Interviewer: The target is the bacillithiol system redox-active protein YtxJ from Bacteroidota: MGWFKKSTSSDERQSINWRVLKDMEGLDMYNDLSFETPVVFFKHSTRCSISSMAKDRLERDWAYEKEEVIPVYLDLITYRDISNKLSELYGIDHESPQILLVKNGKCIHTSSHSSIDPKKLSLHIG

The starting antibody Fv is: VH: EVQLVQSGAEVKKPGASVKVSCKASGYTFTKHIMHWVRQAPGQGLEWIGGILPPIGKTFYRRKFQGRVTMTADTSTSTVYMELSSLRSEDTAVYYCARLSRYQPALGYWGQGTLVTVSS VL: DVQVTQSPSSLSASVGDRVTITCRSSESVDPEDPFNSISWYLHKPGKAPQLLIYETDELESGVPDRFSGSGSGTDFTLTISSLQPEDFATYYCQQTYYYTSTFGQGTKVEIK

Folding the sequences together gives this model.
Amino acid sequence: MGWFKKSTSSDERQSINWRVLKDMEGLDMYNDLSFETPVVFFKHSTRCSISSMAKDRLERDWAYEKEEVIPVYLDLITYRDISNKLSELYGIDHESPQILLVKNGKCIHTSSHSSIDPKKLSLHIG
Amino acid sequence: EVQLVQSGAEVKKPGASVKVSCKASGYTFTKHIMHWVRQAPGQGLEWIGGILPPIGKTFYRRKFQGRVTMTADTSTSTVYMELSSLRSEDTAVYYCARLSRYQPALGYWGQGTLVTVSS
Amino acid sequence: DVQVTQSPSSLSASVGDRVTITCRSSESVDPEDPFNSISWYLHKPGKAPQLLIYETDELESGVPDRFSGSGSGTDFTLTISSLQPEDFATYYCQQTYYYTSTFGQGTKVEIK
Repeated sequence: MGWFKKSTSSDERQSINWRVLKDMEGLDMYNDLSFETPVVFFKHSTRCSISSMAKDRLERDWAYEKEEVIPVYLDLITYRDISNKLSELYGIDHESPQILLVKNGKCIHTSSHSSIDPKKLSLHIG
Repeated sequence: EVQLVQSGAEVKKPGASVKVSCKASGYTFTKHIMHWVRQAPGQGLEWIGGILPPIGKTFYRRKFQGRVTMTADTSTSTVYMELSSLRSEDTAVYYCARLSRYQPALGYWGQGTLVTVSS
Repeated sequence: DVQVTQSPSSLSASVGDRVTITCRSSESVDPEDPFNSISWYLHKPGKAPQLLIYETDELESGVPDRFSGSGSGTDFTLTISSLQPEDFATYYCQQTYYYTSTFGQGTKVEIK
């Protein structure tokens, strides 16, 4: 295996570290954590090509350090109860795909479908 | 720089209550959980609980539930820990402590407050 | 509550020795769970505890590189590669979830 000179700085920025949301206790913990670090919930349908394109854009264009924004993935097909709880908790009508940027326990930005763009998160972080 | 400054030593009788304060500076008080840890003479460190200051959400070790109350005053950047129904076993140095960063590890500590419970 | 057991309770060592302290948790620590981690602290009499290692093996800023952490599952280790006179202290491991935490009972390191 002799092919591997790696670029160190650009590889670090490309790697979104998805946290996977699988239960209500996890949701509660991320909501609390949003008081320290903004949290982006990404609601994704595994059965939808628009959701796949949104996920690809988030992964391709993600440029945040773990201390700036925490990316949290939700499979909204498998975990409908959690998806419903996000809508109730933050007062945001359900869409698929959808992101919710949460800071201090409040959703301060949301976008859906083709409007999902990780570069716009910087306008709200800070 | 982050500073956590605690109230002074206390001497109490069994059955009384004690309220220890921890004043924070050098960071955004409302963005970080404050924890409390104690050490009894000849014993190890013992986590008591924590508080999320902006909303007052508390997390207590089960052993202390019913005897401990933590509160936060955001206007003075101060947290309080009150321990009731004191026993001699509650004699300890009590520390407030804050997470180092987004890491679940306690990187910033107060100077400690000695609480002595004597009959 | 999670139980955390340290070993040994105390040890004596000379300057320059390699020292190893172990920590066992009653519940497995998943390295991919961001809310579940192991950390190590140094505590000297009359001073507040000092964080040495977080997330099993990450060195806290300003801590000498003779300190290192390792482990997985339920078994974790703090190593001091070459003991210095200033390293005599009591060492604690801690298992932390975001909301809750448990310390080991401590290991006293004495220098001869």

Where do they meet?

Designer: Around a target helix, where hydrophobic Met29, Tyr30, Leu33 and Phe35 lie among acidic Asp28, Asp32 and Glu36, with Arg19 on a nearby strand. Binder residues always carry VH or VL here, and numbering runs sequentially along each chain. All structures and binding effects come from prediction, not laboratory measurement.

Interviewer: VH Leu52, in CDR-H2, rests against target Asp32 and Phe35. True or false: mutating it to Ile boosts affinity.

Designer: False; predicted affinity falls. No reliable pose emerges, so I can only infer that branching nearer the backbone fits poorly.

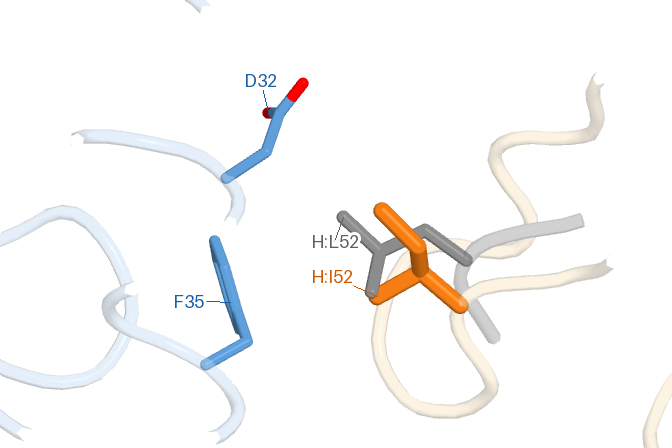
VH Leu52 to Ile beside target Asp32 and Phe35, with the old side chain gray, the new orange and target residues blue. Only one of the repeated predictions is pictured each time, with dashes for its possible hydrogen bonds; the text counts only contacts that most of the models share.

Interviewer: Take VH Lys31 to His, VH His32 to Arg and VL Tyr99 to Lys. Both CDR-H1 residues graze target Glu36, while the CDR-L3 tyrosine hydrogen-bonds to Asp28 and Asp32. Should I worry?

Designer: Yes, binding is predicted to worsen. Lysine might seem suited to those acids, but this candidate has no dependable pose, and no single mutation can be blamed.

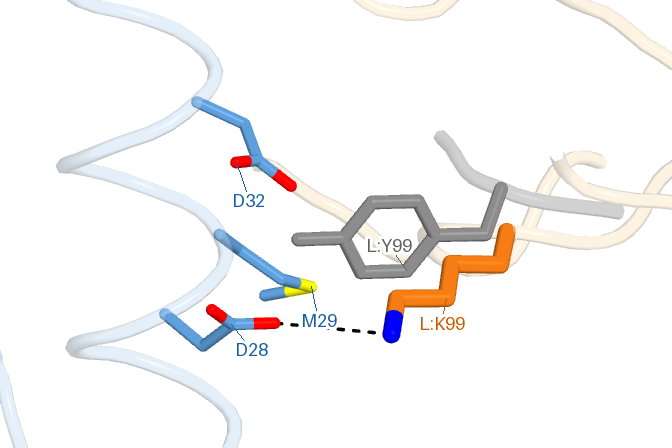
VL Tyr99 to Lys beside target Asp28, Met29 and Asp32.

Interviewer: VH Thr30, in CDR-H1, just brushes target Phe35. Does Ser there leave affinity intact?

Designer: No, computed affinity drops and the placement becomes uncertain. That faint contact doesn't explain why.

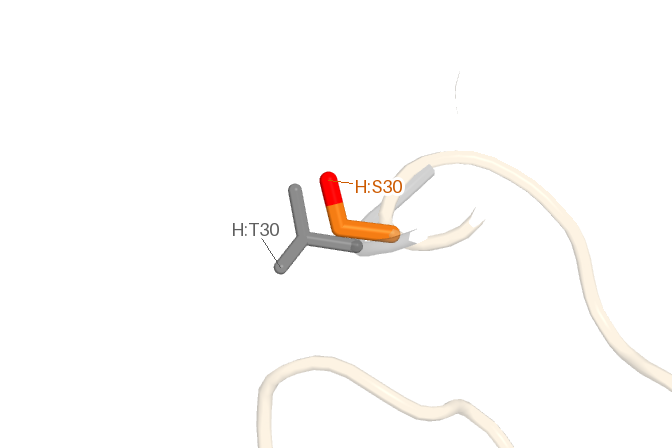
VH Thr30 to Ser, with no target residue near enough to draw.

Interviewer: VL Tyr98, in CDR-L3, leans on target Met29. Would Ile hurt the grip?

Designer: Yes, it is expected to weaken binding. The pose is unresolved, but a flat ring may cover methionine better.

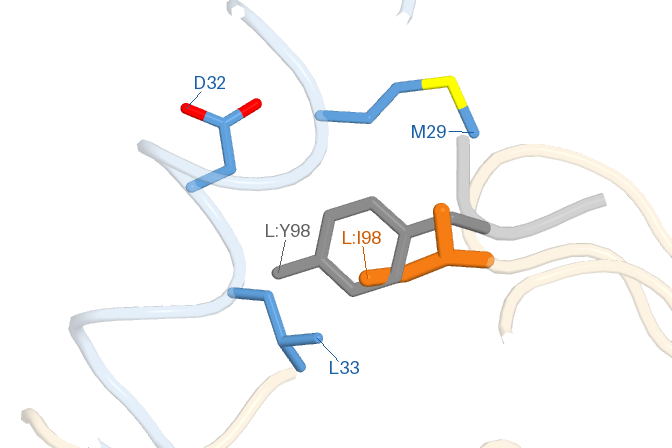
VL Tyr98 to Ile beside target Met29, Asp32 and Leu33.

Interviewer: Consider VH Thr30 to Asp, VH Lys31 to Arg and VL Tyr99 to Asn. The VH pair skims target Phe35, and the tyrosine touches Met29 and both aspartates. True or false: affinity rises.

Designer: False; modelled affinity declines, with no trustworthy pose. Asparagine may be too short to replace the tyrosine, though its effect isn't isolated. The start remains the working design.

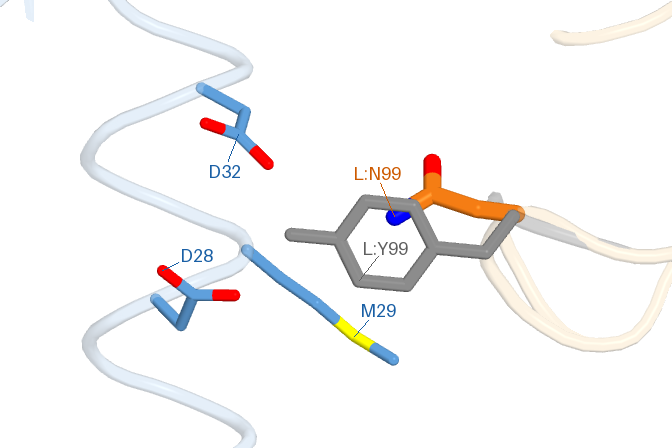
VL Tyr99 to Asn, overlaid on the earlier pose beside target Asp28, Met29 and Asp32.

Interviewer: VH Arg101, in CDR-H3, hardly reaches target Glu36. I'm worried Pro might wreck binding. Should I be?

Designer: No, predicted binding improves greatly, and this becomes the working design. In a shifted pose, the proline sits against target Leu33 and its backbone hydrogen-bonds to Arg19. VH Tyr102 gains hydrogen bonds to Thr37 and, through backbone, Arg19. Proline probably stiffens the loop while offering leucine a nonpolar partner.

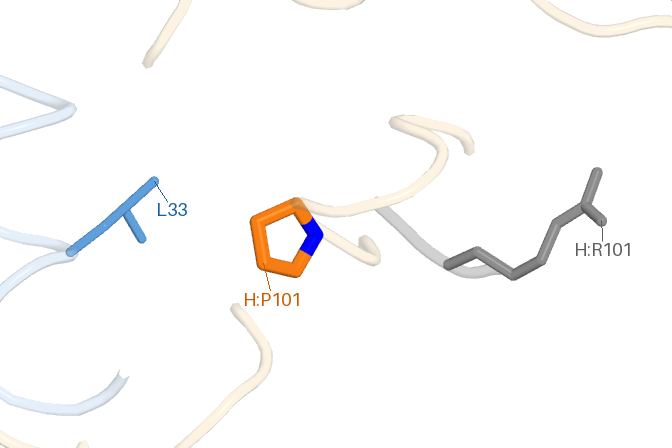
VH Arg101 to Pro beside target Leu33, with the old binder overlaid on the new pose.

Interviewer: VH Pro54, in CDR-H2, now lies against target Glu36. Is affinity unchanged with Ala?

Designer: No, it increases in the prediction, so the mutation stays. Alanine scarcely meets Glu36, but VH Leu52 gains contact with target Leu33. Perhaps the loop settles better without the ring.

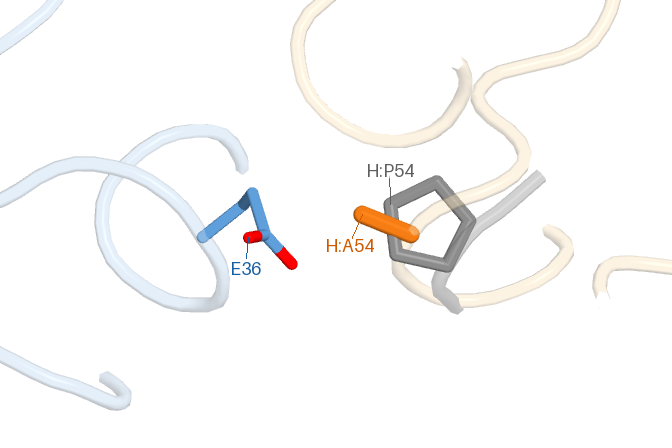
VH Pro54 to Ala beside target Glu36.

Interviewer: VH His32 now hydrogen-bonds to Glu67 in a target loop. Would Gln loosen the grip?

Designer: Yes, sharply, according to the model, which finds no convincing pose. Glutamine can hydrogen-bond too, so the ring's shape may be what matters.

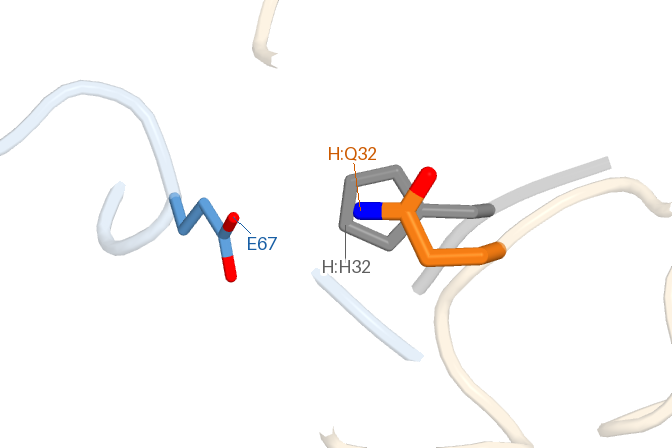
VH His32 to Gln, overlaid on the earlier pose beside target Glu67.

Interviewer: VL Asp30, in CDR-L1, forms a salt bridge with target Lys22. True or false: Ser raises affinity.

Designer: True, predicted affinity rises, and serine is carried forward. The bridge goes, as does the backbone bond from VH Tyr102 to target Arg19. However, VL Glu32 now bonds backbone to backbone with target Val20, and VL Asp33 hydrogen-bonds to Tyr30. Releasing the bridge may let the loop align with the target strand.

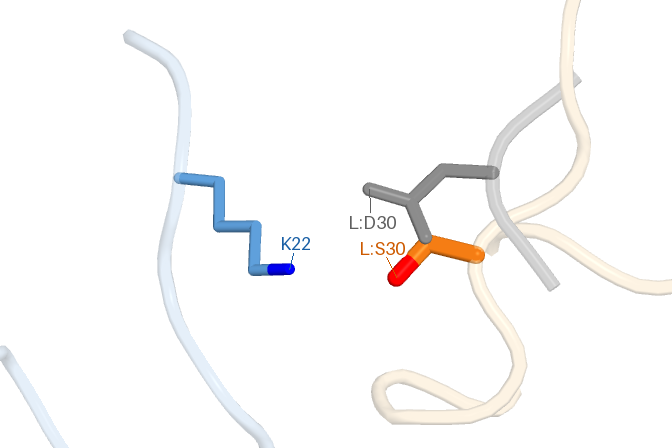
VL Asp30 to Ser beside target Lys22.

Interviewer: What about VH Ile33 to Ala, VL Asp33 to Asn and VL Pro34 to Leu? In order, the old residues graze target Met29, bond to Tyr30 and rest on Arg19. Should I fear for binding?

Designer: No, it is expected to strengthen, and all three join the working design. The pose moves, and VL Leu34 spans target Arg19, Tyr30 and Ile70. VL Asn33 has no lasting contact, and VH Ala33 only brushes Glu36. VH Pro101 adds Glu36 and Thr37, while VH Leu52 loses its packing. The new leucine plausibly covers more hydrophobic surface, but the credit belongs to the set.

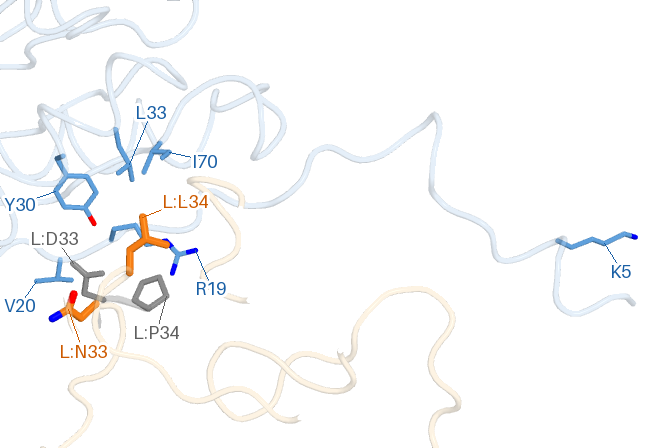
VL Pro34 to Leu and VL Asp33 to Asn near target Arg19, Val20, Tyr30, Leu33 and Ile70.

Interviewer: Another candidate combines VH Leu52 to Thr, VH Pro101 to Ala and VL Tyr98 to Ala. The leucine skims target Asp32 and Glu36, and the proline covers Leu33, Glu36 and Thr37. The tyrosine bonds to Asp23 and touches Glu25 and Met29. Does affinity hold?

Designer: No, computed affinity drops. VH Thr52 and VH Ala101 make only glancing contacts, and VL Ala98 keeps just Met29. Together, the smaller side chains probably leave too much surface uncovered.

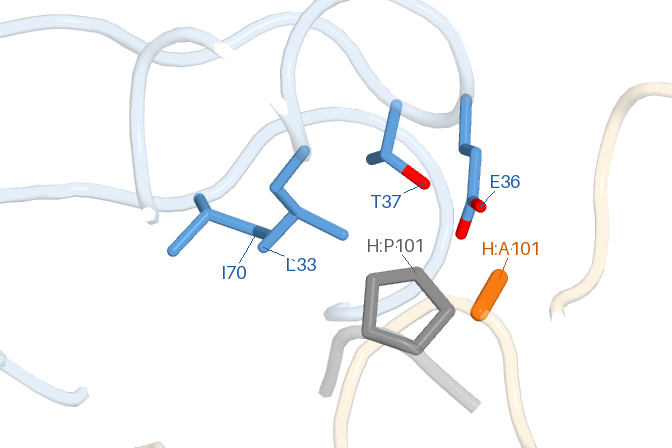
VH Pro101 to Ala beside target Leu33, Glu36, Thr37 and Ile70.

Interviewer: VL Tyr99 lies on target Met29 and hydrogen-bonds to Asp32. Would Trp hurt?

Designer: Yes, predicted binding is far weaker. Tryptophan touches both residues but loses the hydrogen bond, and VH Ala54, VH Ile55 and VH Pro101 each lose a contact with the helix. Both the missing hydroxyl and the extra bulk may count.

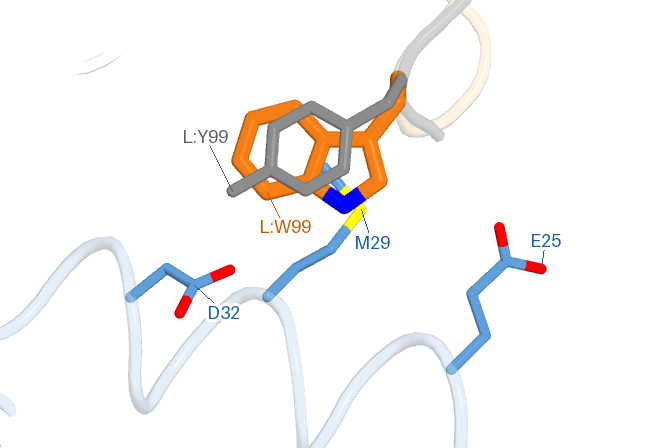
VL Tyr99 to Trp beside target Glu25, Met29 and Asp32.

Interviewer: VH Tyr102 rests on target Lys66 and Glu67 and again has its backbone bond to Arg19. True or false: Phe boosts affinity.

Designer: False; modelled affinity stays about level, so the working design keeps tyrosine. Phenylalanine lacks the Arg19 bond but still covers Lys66 and Glu67, suggesting the ring matters more than the hydroxyl.

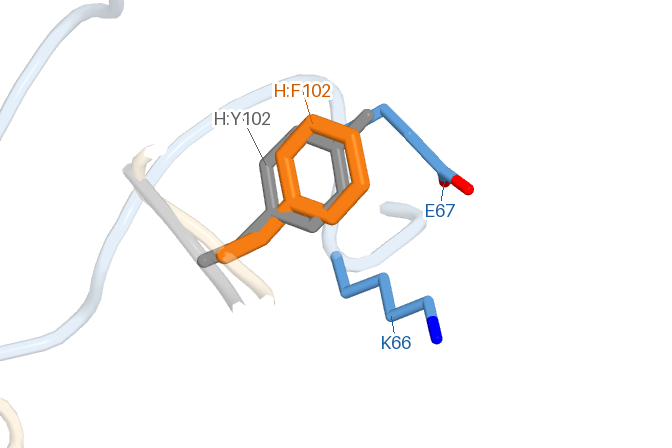
VH Tyr102 to Phe beside target Lys66 and Glu67.

Interviewer: VL Tyr54, in the framework, only grazes target Lys66. Should Val there worry me?

Designer: Yes, binding is predicted to suffer badly. Valine makes no stable target contact, the pose shifts, and the same three VH contacts with the helix disappear. The tyrosine may support neighbouring loops, since its own contact can't explain the loss.

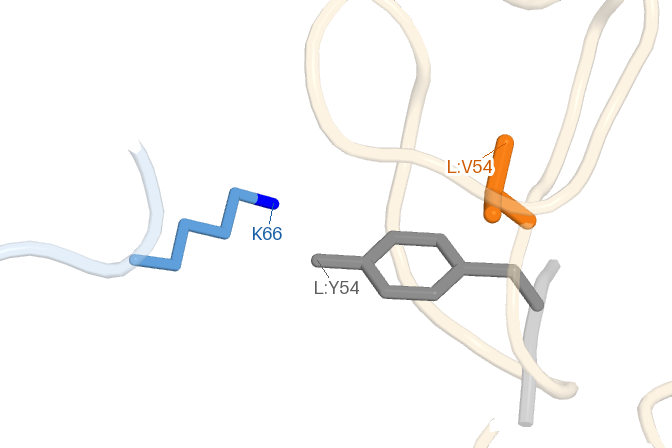
VL Tyr54 to Val beside target Lys66.

Interviewer: Try VH Tyr102 to Asp, VL Leu34 to Val and VL Tyr99 to His. The first covers target Lys66 and Glu67, the second Arg19, Tyr30 and Ile70, and the third Met29 and Asp32. Is affinity preserved?

Designer: No, predicted affinity falls steeply, and the pose changes. VH Asp102 lands near target Glu36 and Glu67, VL Val34 retains only Arg19, and VL His99 still bonds to Asp32. Charge repulsion and lost hydrophobic contact are plausible causes, though neither is isolated.

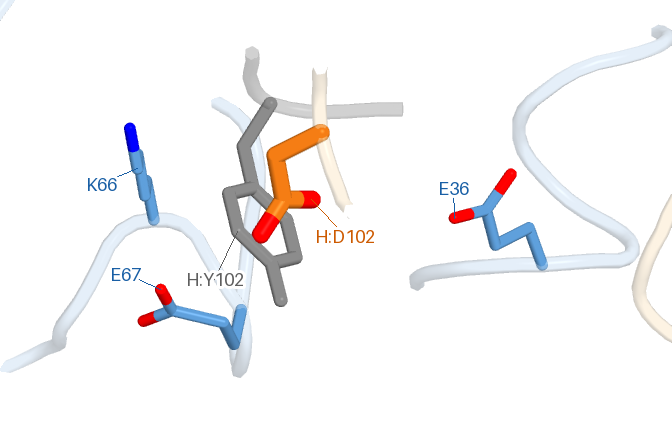
VH Tyr102 to Asp beside target Glu36, Lys66 and Glu67.

Interviewer: Which candidate ranks highest overall?

Designer: The one carrying VH Ile33 to Ala, VH Pro54 to Ala, VH Arg101 to Pro, VL Asp30 to Ser, VL Asp33 to Asn and VL Pro34 to Leu. Its interface is confidently modelled, and its predicted binding is far better than the start's: VH: EVQLVQSGAEVKKPGASVKVSCKASGYTFTKHAMHWVRQAPGQGLEWIGGILPAIGKTFYRRKFQGRVTMTADTSTSTVYMELSSLRSEDTAVYYCARLSPYQPALGYWGQGTLVTVSS VL: DVQVTQSPSSLSASVGDRVTITCRSSESVSPENLFNSISWYLHKPGKAPQLLIYETDELESGVPDRFSGSGSGTDFTLTISSLQPEDFATYYCQQTYYYTSTFGQGTKVEIK

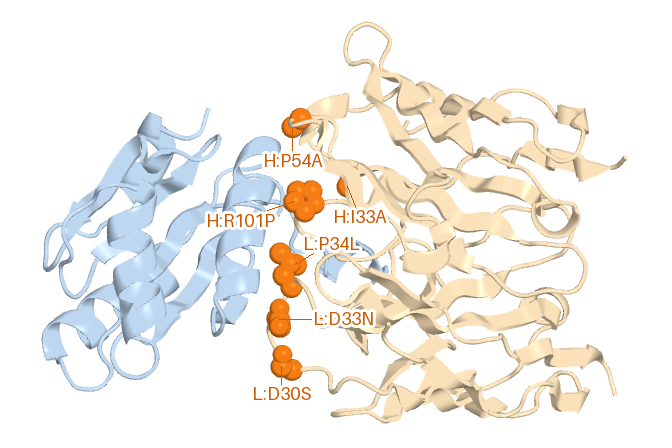
The final complex, with the target pale blue, the binder pale orange and side chains that differ from the start as orange spheres.

Interviewer: So what does this target want?

Designer: The predictions favor nonpolar cover on its helix: VH Pro101 on Leu33, VL Phe35 on Met29, Tyr30 and Leu33, VL Leu34 reaching Tyr30 and Ile70, and VH Ala54 and VH Ile55 on target Phe35. Polar partners surround that patch. VL Tyr98 bonds to Asp23, VL Tyr99 and VH Lys57 engage Asp32, VL Glu55 pairs with Arg19, and the VL Glu32 backbone meets Val20.

They also favor serine at VL position 30 and an aromatic ring at VH position 102, where an acid would face like charges. They argue against enlarging VL Tyr99, trimming several interface side chains together, or replacing VH His32 or VL Tyr54 just because their contacts look modest.